Interviewer: The target is a toxin with this sequence: MANYNLSTKAQHDLIAIYKYGIKFFGQSPATSYLQELENFLIELSDRPTLAKDASTIANGLKFYNYKAHVIFYHFENGNEIYVLRVLGKRMNFIEHL

The starting antibody Fv has these heavy (HC) and light (LC) variable domains: VH: QVQLVESGPGLVQPSQSLSITCTVSGFSLKDSIIHWVRQSPGKGLEWLGVIIVSILKIYNAAFISRLSITKDNSKSQVFFKMNSLQPNDTAVYYCDRTNDETWALEYWGQGTLVTVSA VL: DVLMTQSPLSLPVSLGDQASISCRSSQTLLNGNGDTYLEWYLQKPGQSPKLLIYKASNRLYGVPDRFSGSGSGTDFTLKISRVEAEDLGVYYCFQNLLLPYTFGGGTKLEIK

Predicted starting complex, target first:
């Protein structure tokens, strides 16, 4: 069972990541990246101590640097995480949050 | 040659669940993008959702509470499940493979008619 | 949801005529990357829809060159330079930029 939910914007972020991955690395690496990301989101939900604090941006907001991207999320009831965005590390996070 | 074939129940009673299997051949399902679309006299063509991998399944918000799309790469099958059917869900249901670069619905199955009795 | 409005609803023609079908979206389909995410499909009686044009103006391999797509932003046109009997059916525009993806209501190309 997945312990995460994605916002509409996070779903769009994953589509963009997948399209980028196909174009520059091929379909198999792009698919593998998303599968690995899913496994990591489950780990984030199970391990609250991994969370980095982003409360300067919004109350309760957490983040984690994952490979080429930054995951922005918060915890919900029942040890689930709500993923708000998955952004490239070179993006201006304030403009996209 | 690329093929998609939808297999569904034909007739469904109101409030029951719909299950459709899309069986594919001529390409690898593992890395493919599969959309679901339906066509009805009252609403025309409606996009229902897309699956790439388990984390990237996106449903039309109008259906998200009752729709589930999954796949089994080893069987070359995509599974469409929709709960709580009503008569206005009567339609021809299609699975579609996209062009990888454009999201264009390049390959369509023949469709399967699902009728929800009144 | 992005509304896709096609006109006319029905377009009667004689074989050999030029035909022009309009599709208008309620929001721009131009992405920041410069691509326009608008497609055209033809559905013949008893068949599944078939892709003709993607990204507003690109013909799918094997589509006759009498079909041409144009437009950007919110206003799009499909033209058929000389209608043949095999071109008769219902034409749909489709946008795949903004979720949920949406189809137009269709334009029936039929003999006068």
């Amino acid at each position: 069972m997945a312990n995460y939910n994605l916002s509409t914007k996070a779903q769009h972020d994953l589509i963009a990541i997948y399209k980028y991955g196909i174009k520059f690395f091929g379909q198999s690496p792009a698919t593998s990246y998303l599968q690995e990301l899913e496994n990591f989101l489950i780990e984030l939900s199970d391990r609250p101590t991994l969370a980095k604090d982003a409360s300067t941006i919004a109350n309760g907001l957490k983040f984690y640097n994952y490979k080429a991207h930054v995951i922005f999320y918060h915890f919900e009831n029942g040890n689930e995480i709500y993923v708000l965005r998955v952004l490239g590390k070179r993006m201006n996070f304030i403009e996209h949050l | 040659q690329v093929q998609l074939v939808e297999s569904g129940p034909g007739l469904v009673q109101p409030s029951q669940s719909l299950s459709i299997t899309c069986t594919v051949s001529g390409f690898s399902l593992k890395d493919s993008i599969i959309h679901w679309v339906r066509q009805s006299p009252g609403k025309g063509l409606e996009w229902l959702g897309v699956i790439i991998v388990s984390i990237l399944k996106i449903y039309n918000a109008a259906f998200i509470s009752r729709l589930s799309i999954t796949k089994d790469n080893s069987k070359s099958q995509v599974f469409f499940k929709m709960n709580s059917l009503q008569p206005n869900d009567t339609a021809v249901y299609y699975c579609d493979r996209t062009n990888d670069e454009t999201w264009a619905l390049e390959y369509w199955g023949q469709g399967t008619l699902v009728t929800v009795s009144a | 949801d992005v509304l896709m409005t096609q006109s006319p609803l029905s377009l009667p023609v004689s074989l050999g005529d030029q035909a022009s079908i309009s599709c208008r979206s309620s929001q721009t389909l131009l992405n920041g990357n410069g691509d326009t995410y608008l497609e055209w499909y033809l559905q013949k009686p008893g068949q599944s829809p078939k892709l003709l044009i993607y990204k507003a103006s690109n013909r799918l391999y094997g589509v006759p060159d009498r079909f041409s797509g144009s437009g950007s932003g919110t206003d799009f046109t499909l033209k058929i330079s000389r209608v043949e009997a095999e071109d008769l059916g219902v034409y749909y525009c489709f946008q795949n930029l903004l979720l949920p993806y949406t189809f137009g209501g269709g334009t029936k190309l039929e003999i006068k």

What does the site look like?

Designer: It is mostly helical. The toxin offers a hydrophobic patch of L14, I15, Y18 and L34, bordered by polar residues such as Q11, H12, K19, Q27 and E38. The antibody's CDR-H2 covers much of it, helped by HC W103 and LC L99. Numbering runs sequentially along each chain, and residues without HC or LC belong to the toxin. Every structure and binding outcome here comes from computation, with no measurement behind it.

Interviewer: What happens with HC I58V and LC Y101F?

Designer: Predicted affinity holds steady. The smaller valine keeps isoleucine's contacts with Q11 and I15, and phenylalanine only grazes I15, as tyrosine does. Elsewhere, new hydrogen bonds to Q27 and K23 may offset a lost one to E38. The parent sequence, meaning the best so far, stays.

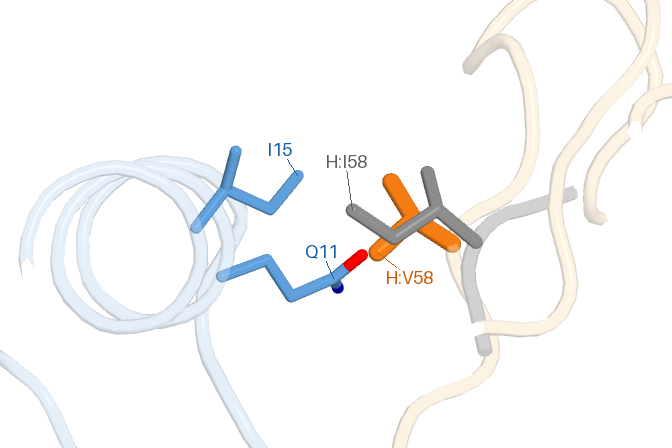
HC I58V beside Q11 and I15, with the old side chain gray, the new one orange and target residues blue. The close-ups each come from a single predicted structure, whose polar contacts are dashed; the description keeps to bonds found in a majority of the models.

Interviewer: And HC I33V with HC I55N?

Designer: The pair is predicted to impair binding. In the parent sequence, HC I33 rests against Y18, while HC I55 nestles among Y4, L14, L34, L37 and E38. The variant cannot be placed reliably, so blaming either the shorter valine or the polar asparagine is guesswork.

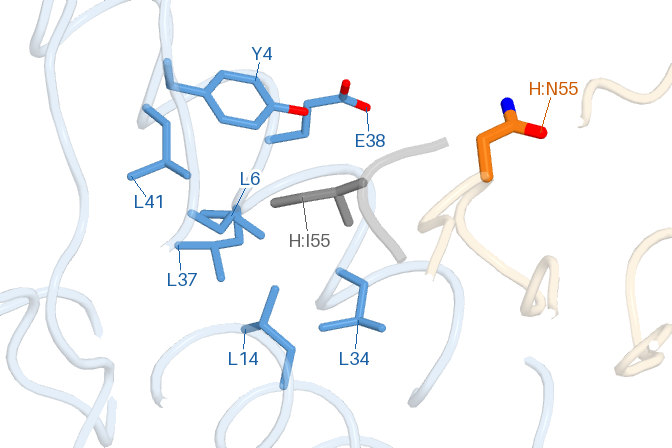
HC I55N laid onto the earlier pose, near Y4, L14, L34, L37 and E38.

Interviewer: How about HC D31Y and HC W103E?

Designer: They are predicted to be tolerated, without gain. The antibody shifts, and the backbone hydrogen bond at HC 31 moves from Q27 to Q35. Glutamate gives up tryptophan's contacts with I15 and K19 but hydrogen-bonds to Q27 and S28, which may compensate.

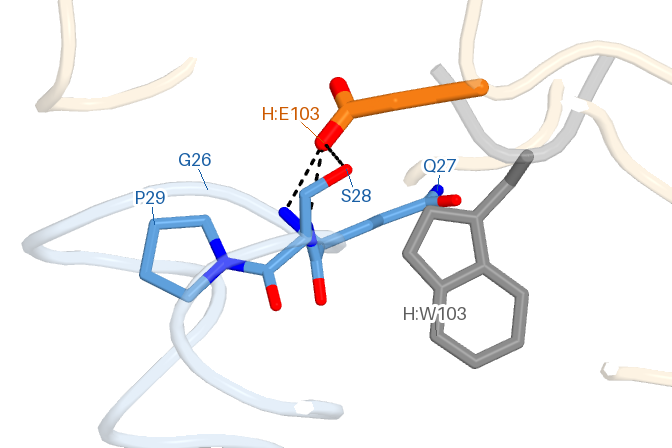
HC W103E near Q27 and S28, with the old binder laid onto the new pose.

Interviewer: What do HC L56E and HC I58L do?

Designer: Predicted affinity falls sharply, and no dependable complex emerges. HC L56 normally lies against L14, I15 and L34, with HC I58 alongside at Q11 and I15. Burying a carboxylate among those nonpolar groups is probably costly, though leucine's different branching could also matter.

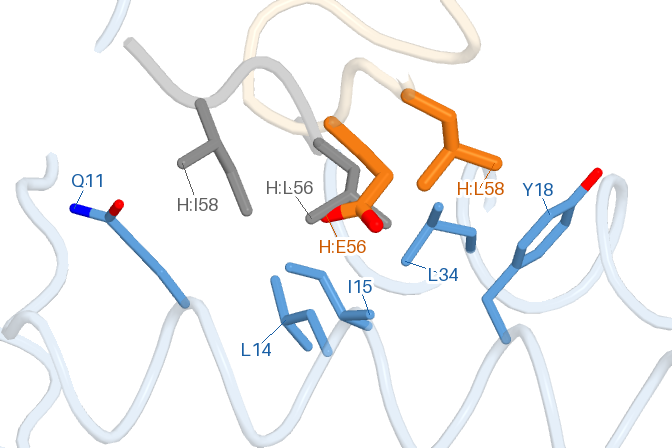
HC L56E and HC I58L with Q11, L14, I15, Y18 and L34.

Interviewer: What about HC S32D with HC L56K?

Designer: This is predicted to be severely damaging, leaving the pose uncertain. HC S32 only brushes Q27, whereas lysine replaces a leucine central to the hydrophobic patch. I infer that HC 56 suits neither charge, since both must shed water to sit there.

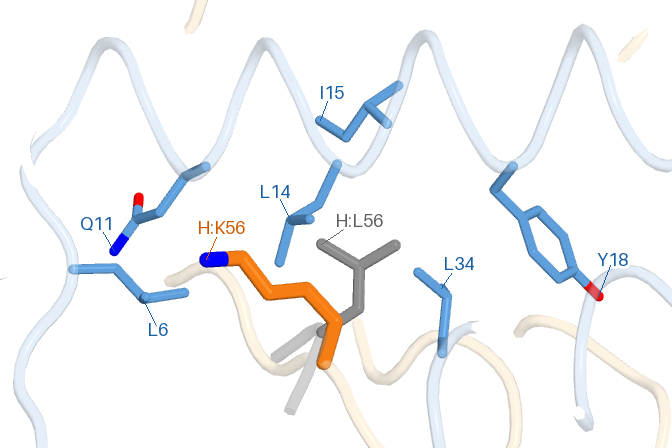
HC L56K laid onto the earlier pose, near L14, I15 and L34.

Interviewer: And HC I58F with LC Y101W?

Designer: Predicted affinity falls. Both replacements add bulk where the original side chains meet or skim I15. Crowding is plausible, but there is no trustworthy structure to confirm it.

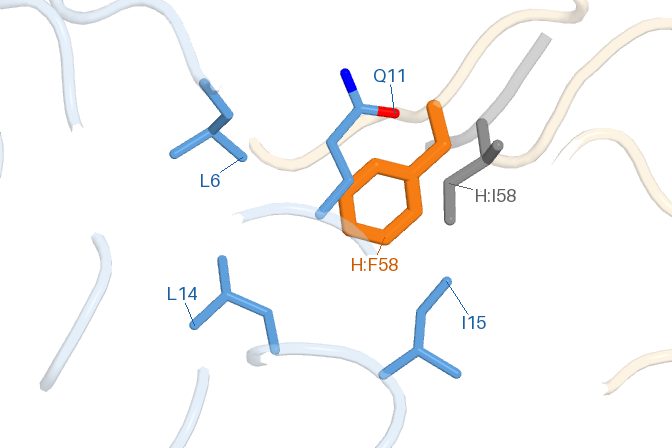
HC I58F beside L6, Q11, L14 and I15.

Interviewer: How do HC I52W and HC I55S fare?

Designer: Predicted binding is about the same. Serine loses isoleucine's whole contact network, but in a shifted pose tryptophan reaches I15 as well as Y18. The broad ring may make up the loss, so HC 55 need not always be hydrophobic.

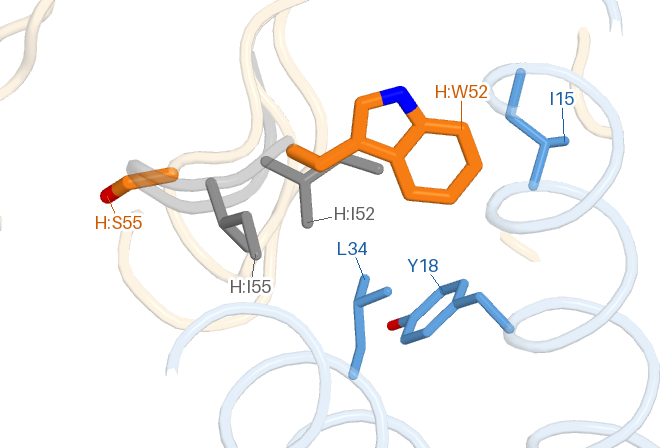
HC I55S and HC I52W with I15, Y18 and L34, the old binder laid onto the new pose.

Interviewer: What comes of HC S54K and HC L56E?

Designer: A large drop in predicted affinity, with no credible pose. Lysine removes the serine that hydrogen-bonds to E38. It could in principle form a salt bridge there, but nothing rescues this variant, which again puts charge where leucine meets L14, I15 and L34.

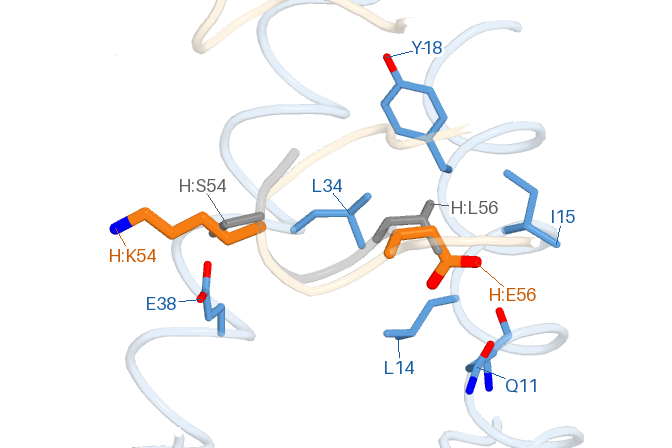
HC L56E and HC S54K near L14, I15, L34 and E38.

Interviewer: And HC V53G with HC I58Q?

Designer: They are predicted to impair binding badly, and the placement is unresolved. Glycine deletes the side chain touching L34 and Q35 and may loosen the loop, while glutamine brings an amide next to I15. Either could be responsible.

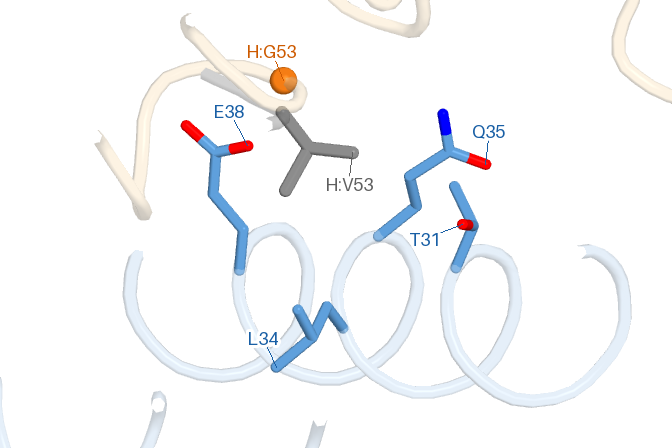
HC V53G near T31, L34, Q35 and E38.

Interviewer: What about HC D31F and HC I55M?

Designer: Predicted affinity hardly moves. The pose shifts, with the HC 31 backbone bonding to Q35 instead of Q27. Flexible methionine keeps Y4 and adds L6, but leaves L14, L34, L37 and E38. This looks like an even trade, and the parent sequence stands.

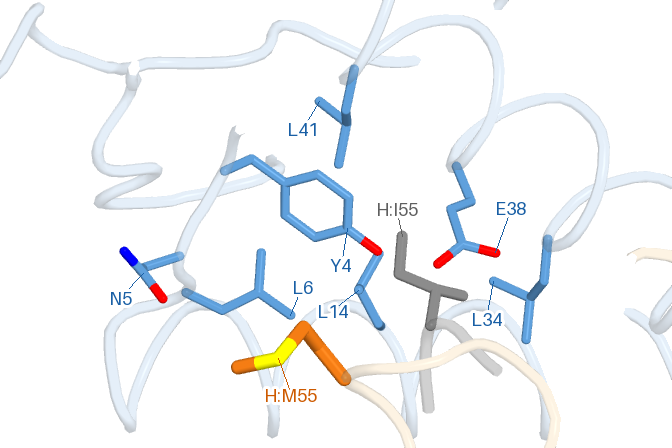
HC I55M with Y4, L6, L14, L34 and E38.

Interviewer: How about HC I55W and HC W103M?

Designer: The combination is predicted to be damaging. A rigid indole may not fit isoleucine's niche by L34, and methionine offers less surface than tryptophan to I15 and K19. The modelled complex is too uncertain to test either idea.

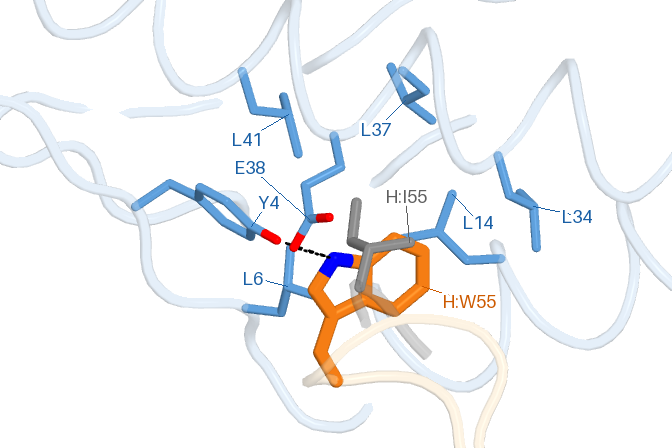
HC I55W among Y4, L14, L34, L37 and E38.

Interviewer: And HC D31G with HC I52D?

Designer: Predicted affinity falls steeply, with no convincing pose. Glycine loses the side chain near Q27 and S28, although its backbone could still hydrogen-bond. I suspect the aspartate more, because it puts charge where isoleucine covers Y18.

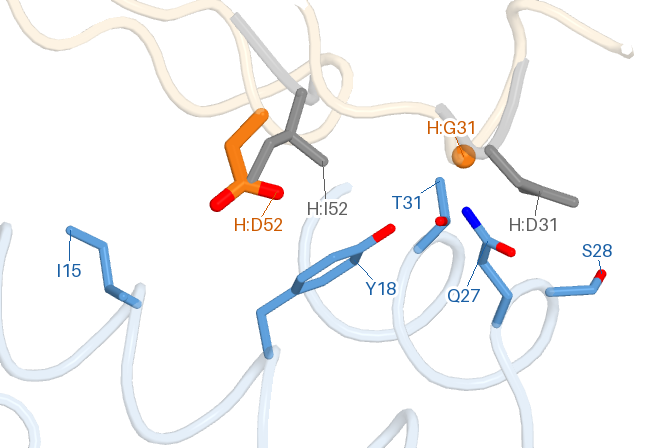
HC D31G and HC I52D laid onto the earlier pose, near I15, Y18, Q27 and S28.

Interviewer: What do HC I58R and HC W103Y do?

Designer: They are predicted to impair binding heavily. Both original residues touch I15. Arginine brings length and charge to one side of it, and tyrosine a smaller ring to the other. Poorer coverage of I15 is my inference, as no reliable arrangement appears.

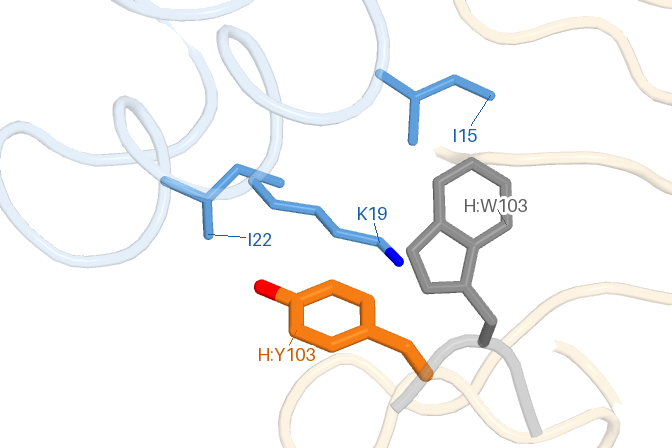
HC W103Y laid onto the earlier pose, near I15, K19 and I22.

Interviewer: What about HC I58V with LC L99I?

Designer: Predicted affinity rises, and this becomes the parent sequence. Valine still meets Q11 and I15. Isoleucine keeps leucine's contacts with H12 and I15 and adds T8 and Q11, perhaps because its branching fits this helix better. HC I52 also gains I15, while HC S54 loses its bond to E38. The valine appeared earlier without benefit, which points to LC L99I but doesn't isolate it.

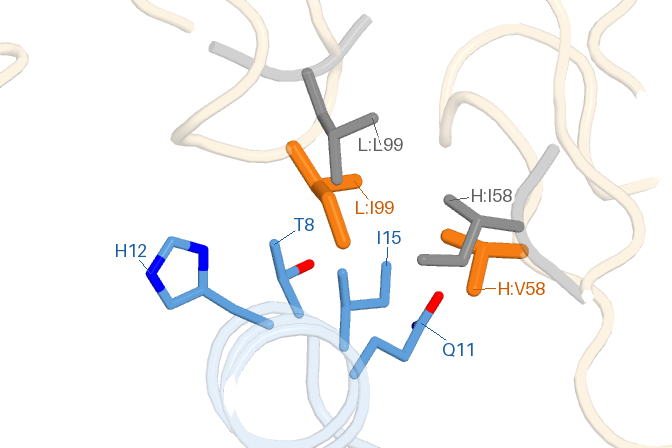
LC L99I and HC I58V with T8, Q11, H12 and I15.

Interviewer: How do HC L56A and LC L98R fare?

Designer: Binding is predicted to weaken, so neither is kept. Alanine loses leucine's contact with L14 and merely skims I15 and L34. Arginine abandons H12 and finds no stable partner. Both losses of nonpolar contact may contribute.

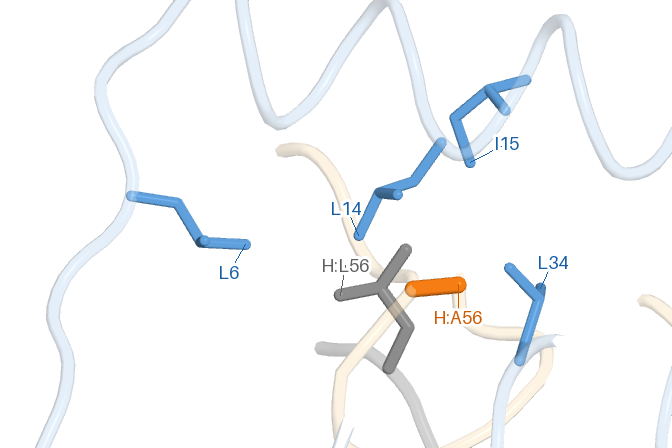
HC L56A near L6, L14, I15 and L34.

Interviewer: And HC S54D with HC D100Q?

Designer: This variant is predicted to be advantageous, and both replacements carry forward. HC 54 has no lasting target contact before or after. At HC 100, aspartate only grazes Q27, whereas the longer, neutral glutamine lies against I22 and Q27. That reach is the likeliest explanation, though the two changes aren't separated.

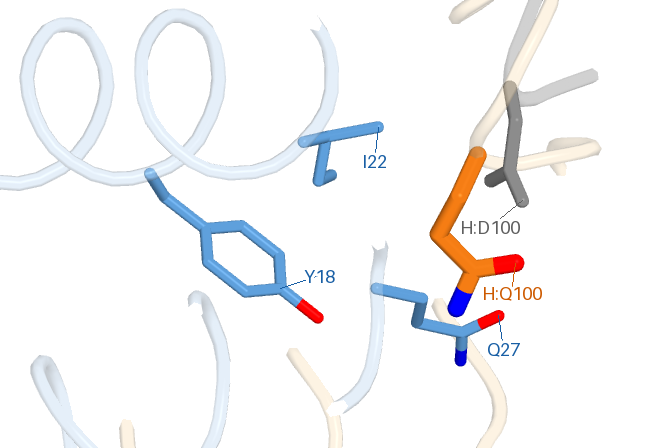
HC D100Q with Y18, I22 and Q27.

Interviewer: What happens with HC T102K and LC N31D?

Designer: They are predicted to improve binding, and both join the parent sequence. Neither position consistently touches the toxin, before or after, so direct contacts don't explain it. HC W103 gains contact with I15, hinting at an indirect effect on the loops.

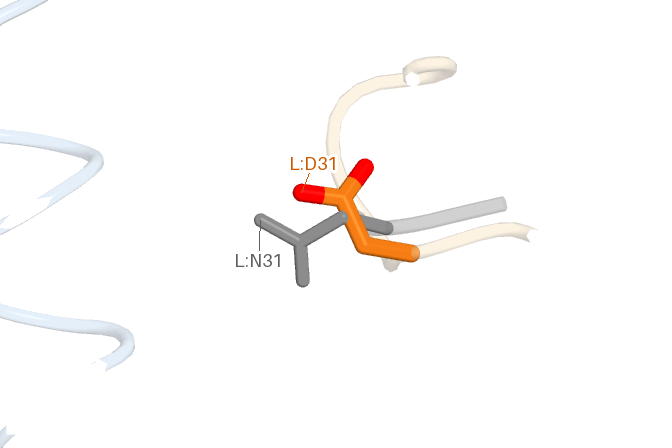
LC N31D, with no target residue close enough to be drawn.

Interviewer: How about HC I52L and LC L98N?

Designer: Predicted affinity falls, and the parent sequence is retained. Leucine at HC 52 keeps Y18 but loses I15, while asparagine only brushes H12, which LC L98 covers more fully. A new hydrogen bond from HC Q100 to Y18 apparently doesn't compensate.

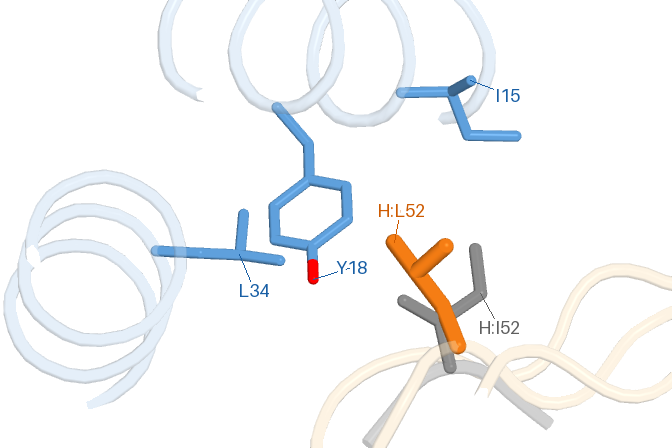
HC I52L beside I15, Y18 and L34.

Interviewer: Which design is best overall?

Designer: The one carrying HC S54D, HC I58V, HC D100Q, HC T102K, LC N31D and LC L99I. Its predicted binding is far better than the starting antibody's, with a confidently modelled interface.

Its sequence is: VH: QVQLVESGPGLVQPSQSLSITCTVSGFSLKDSIIHWVRQSPGKGLEWLGVIIVDILKVYNAAFISRLSITKDNSKSQVFFKMNSLQPNDTAVYYCDRTNQEKWALEYWGQGTLVTVSA VL: DVLMTQSPLSLPVSLGDQASISCRSSQTLLDGNGDTYLEWYLQKPGQSPKLLIYKASNRLYGVPDRFSGSGSGTDFTLKISRVEAEDLGVYYCFQNLLIPYTFGGGTKLEIK

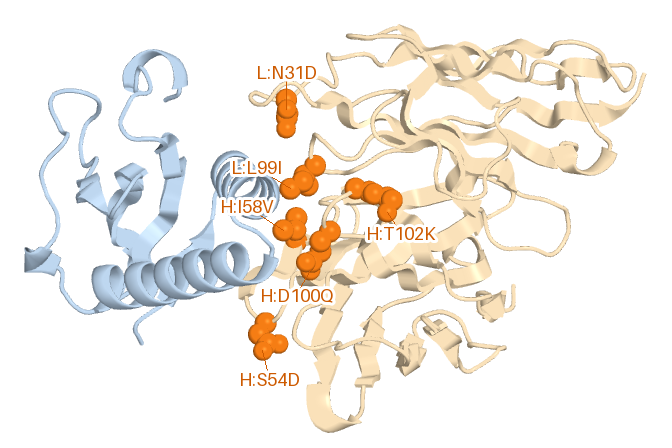
The whole final complex, target pale blue and binder pale orange, with side chains that differ from the start as orange spheres.

Interviewer: What does this target want from a binder?

Designer: The predictions favor close-fitting nonpolar cover for its helical patch. That means leucine at HC 56 against L14, isoleucines at HC 33 and HC 52 against Y18, and tryptophan at HC 103 across I15, Y18 and K19. Compact valine at HC 58 suits Q11, while LC L98 and LC I99 cover H12, the latter also reaching I15. HC I55 meets L34, Q35 and E38, although HC 55 and HC 103 can accept other chemistry when the pose shifts.

At the rim, the favored partners are polar: HC Q100 and the HC D31 backbone hydrogen-bond to Q27, and LC D35 forms a salt bridge with K23.

Because replacements come in pairs, individual blame remains an inference. Still, the predictions argue against charge at HC 52, HC 56 or HC 58, extra bulk at HC 58, and trimming the hydrophobic side chains at HC 53, HC 56 or LC 98 or making them polar.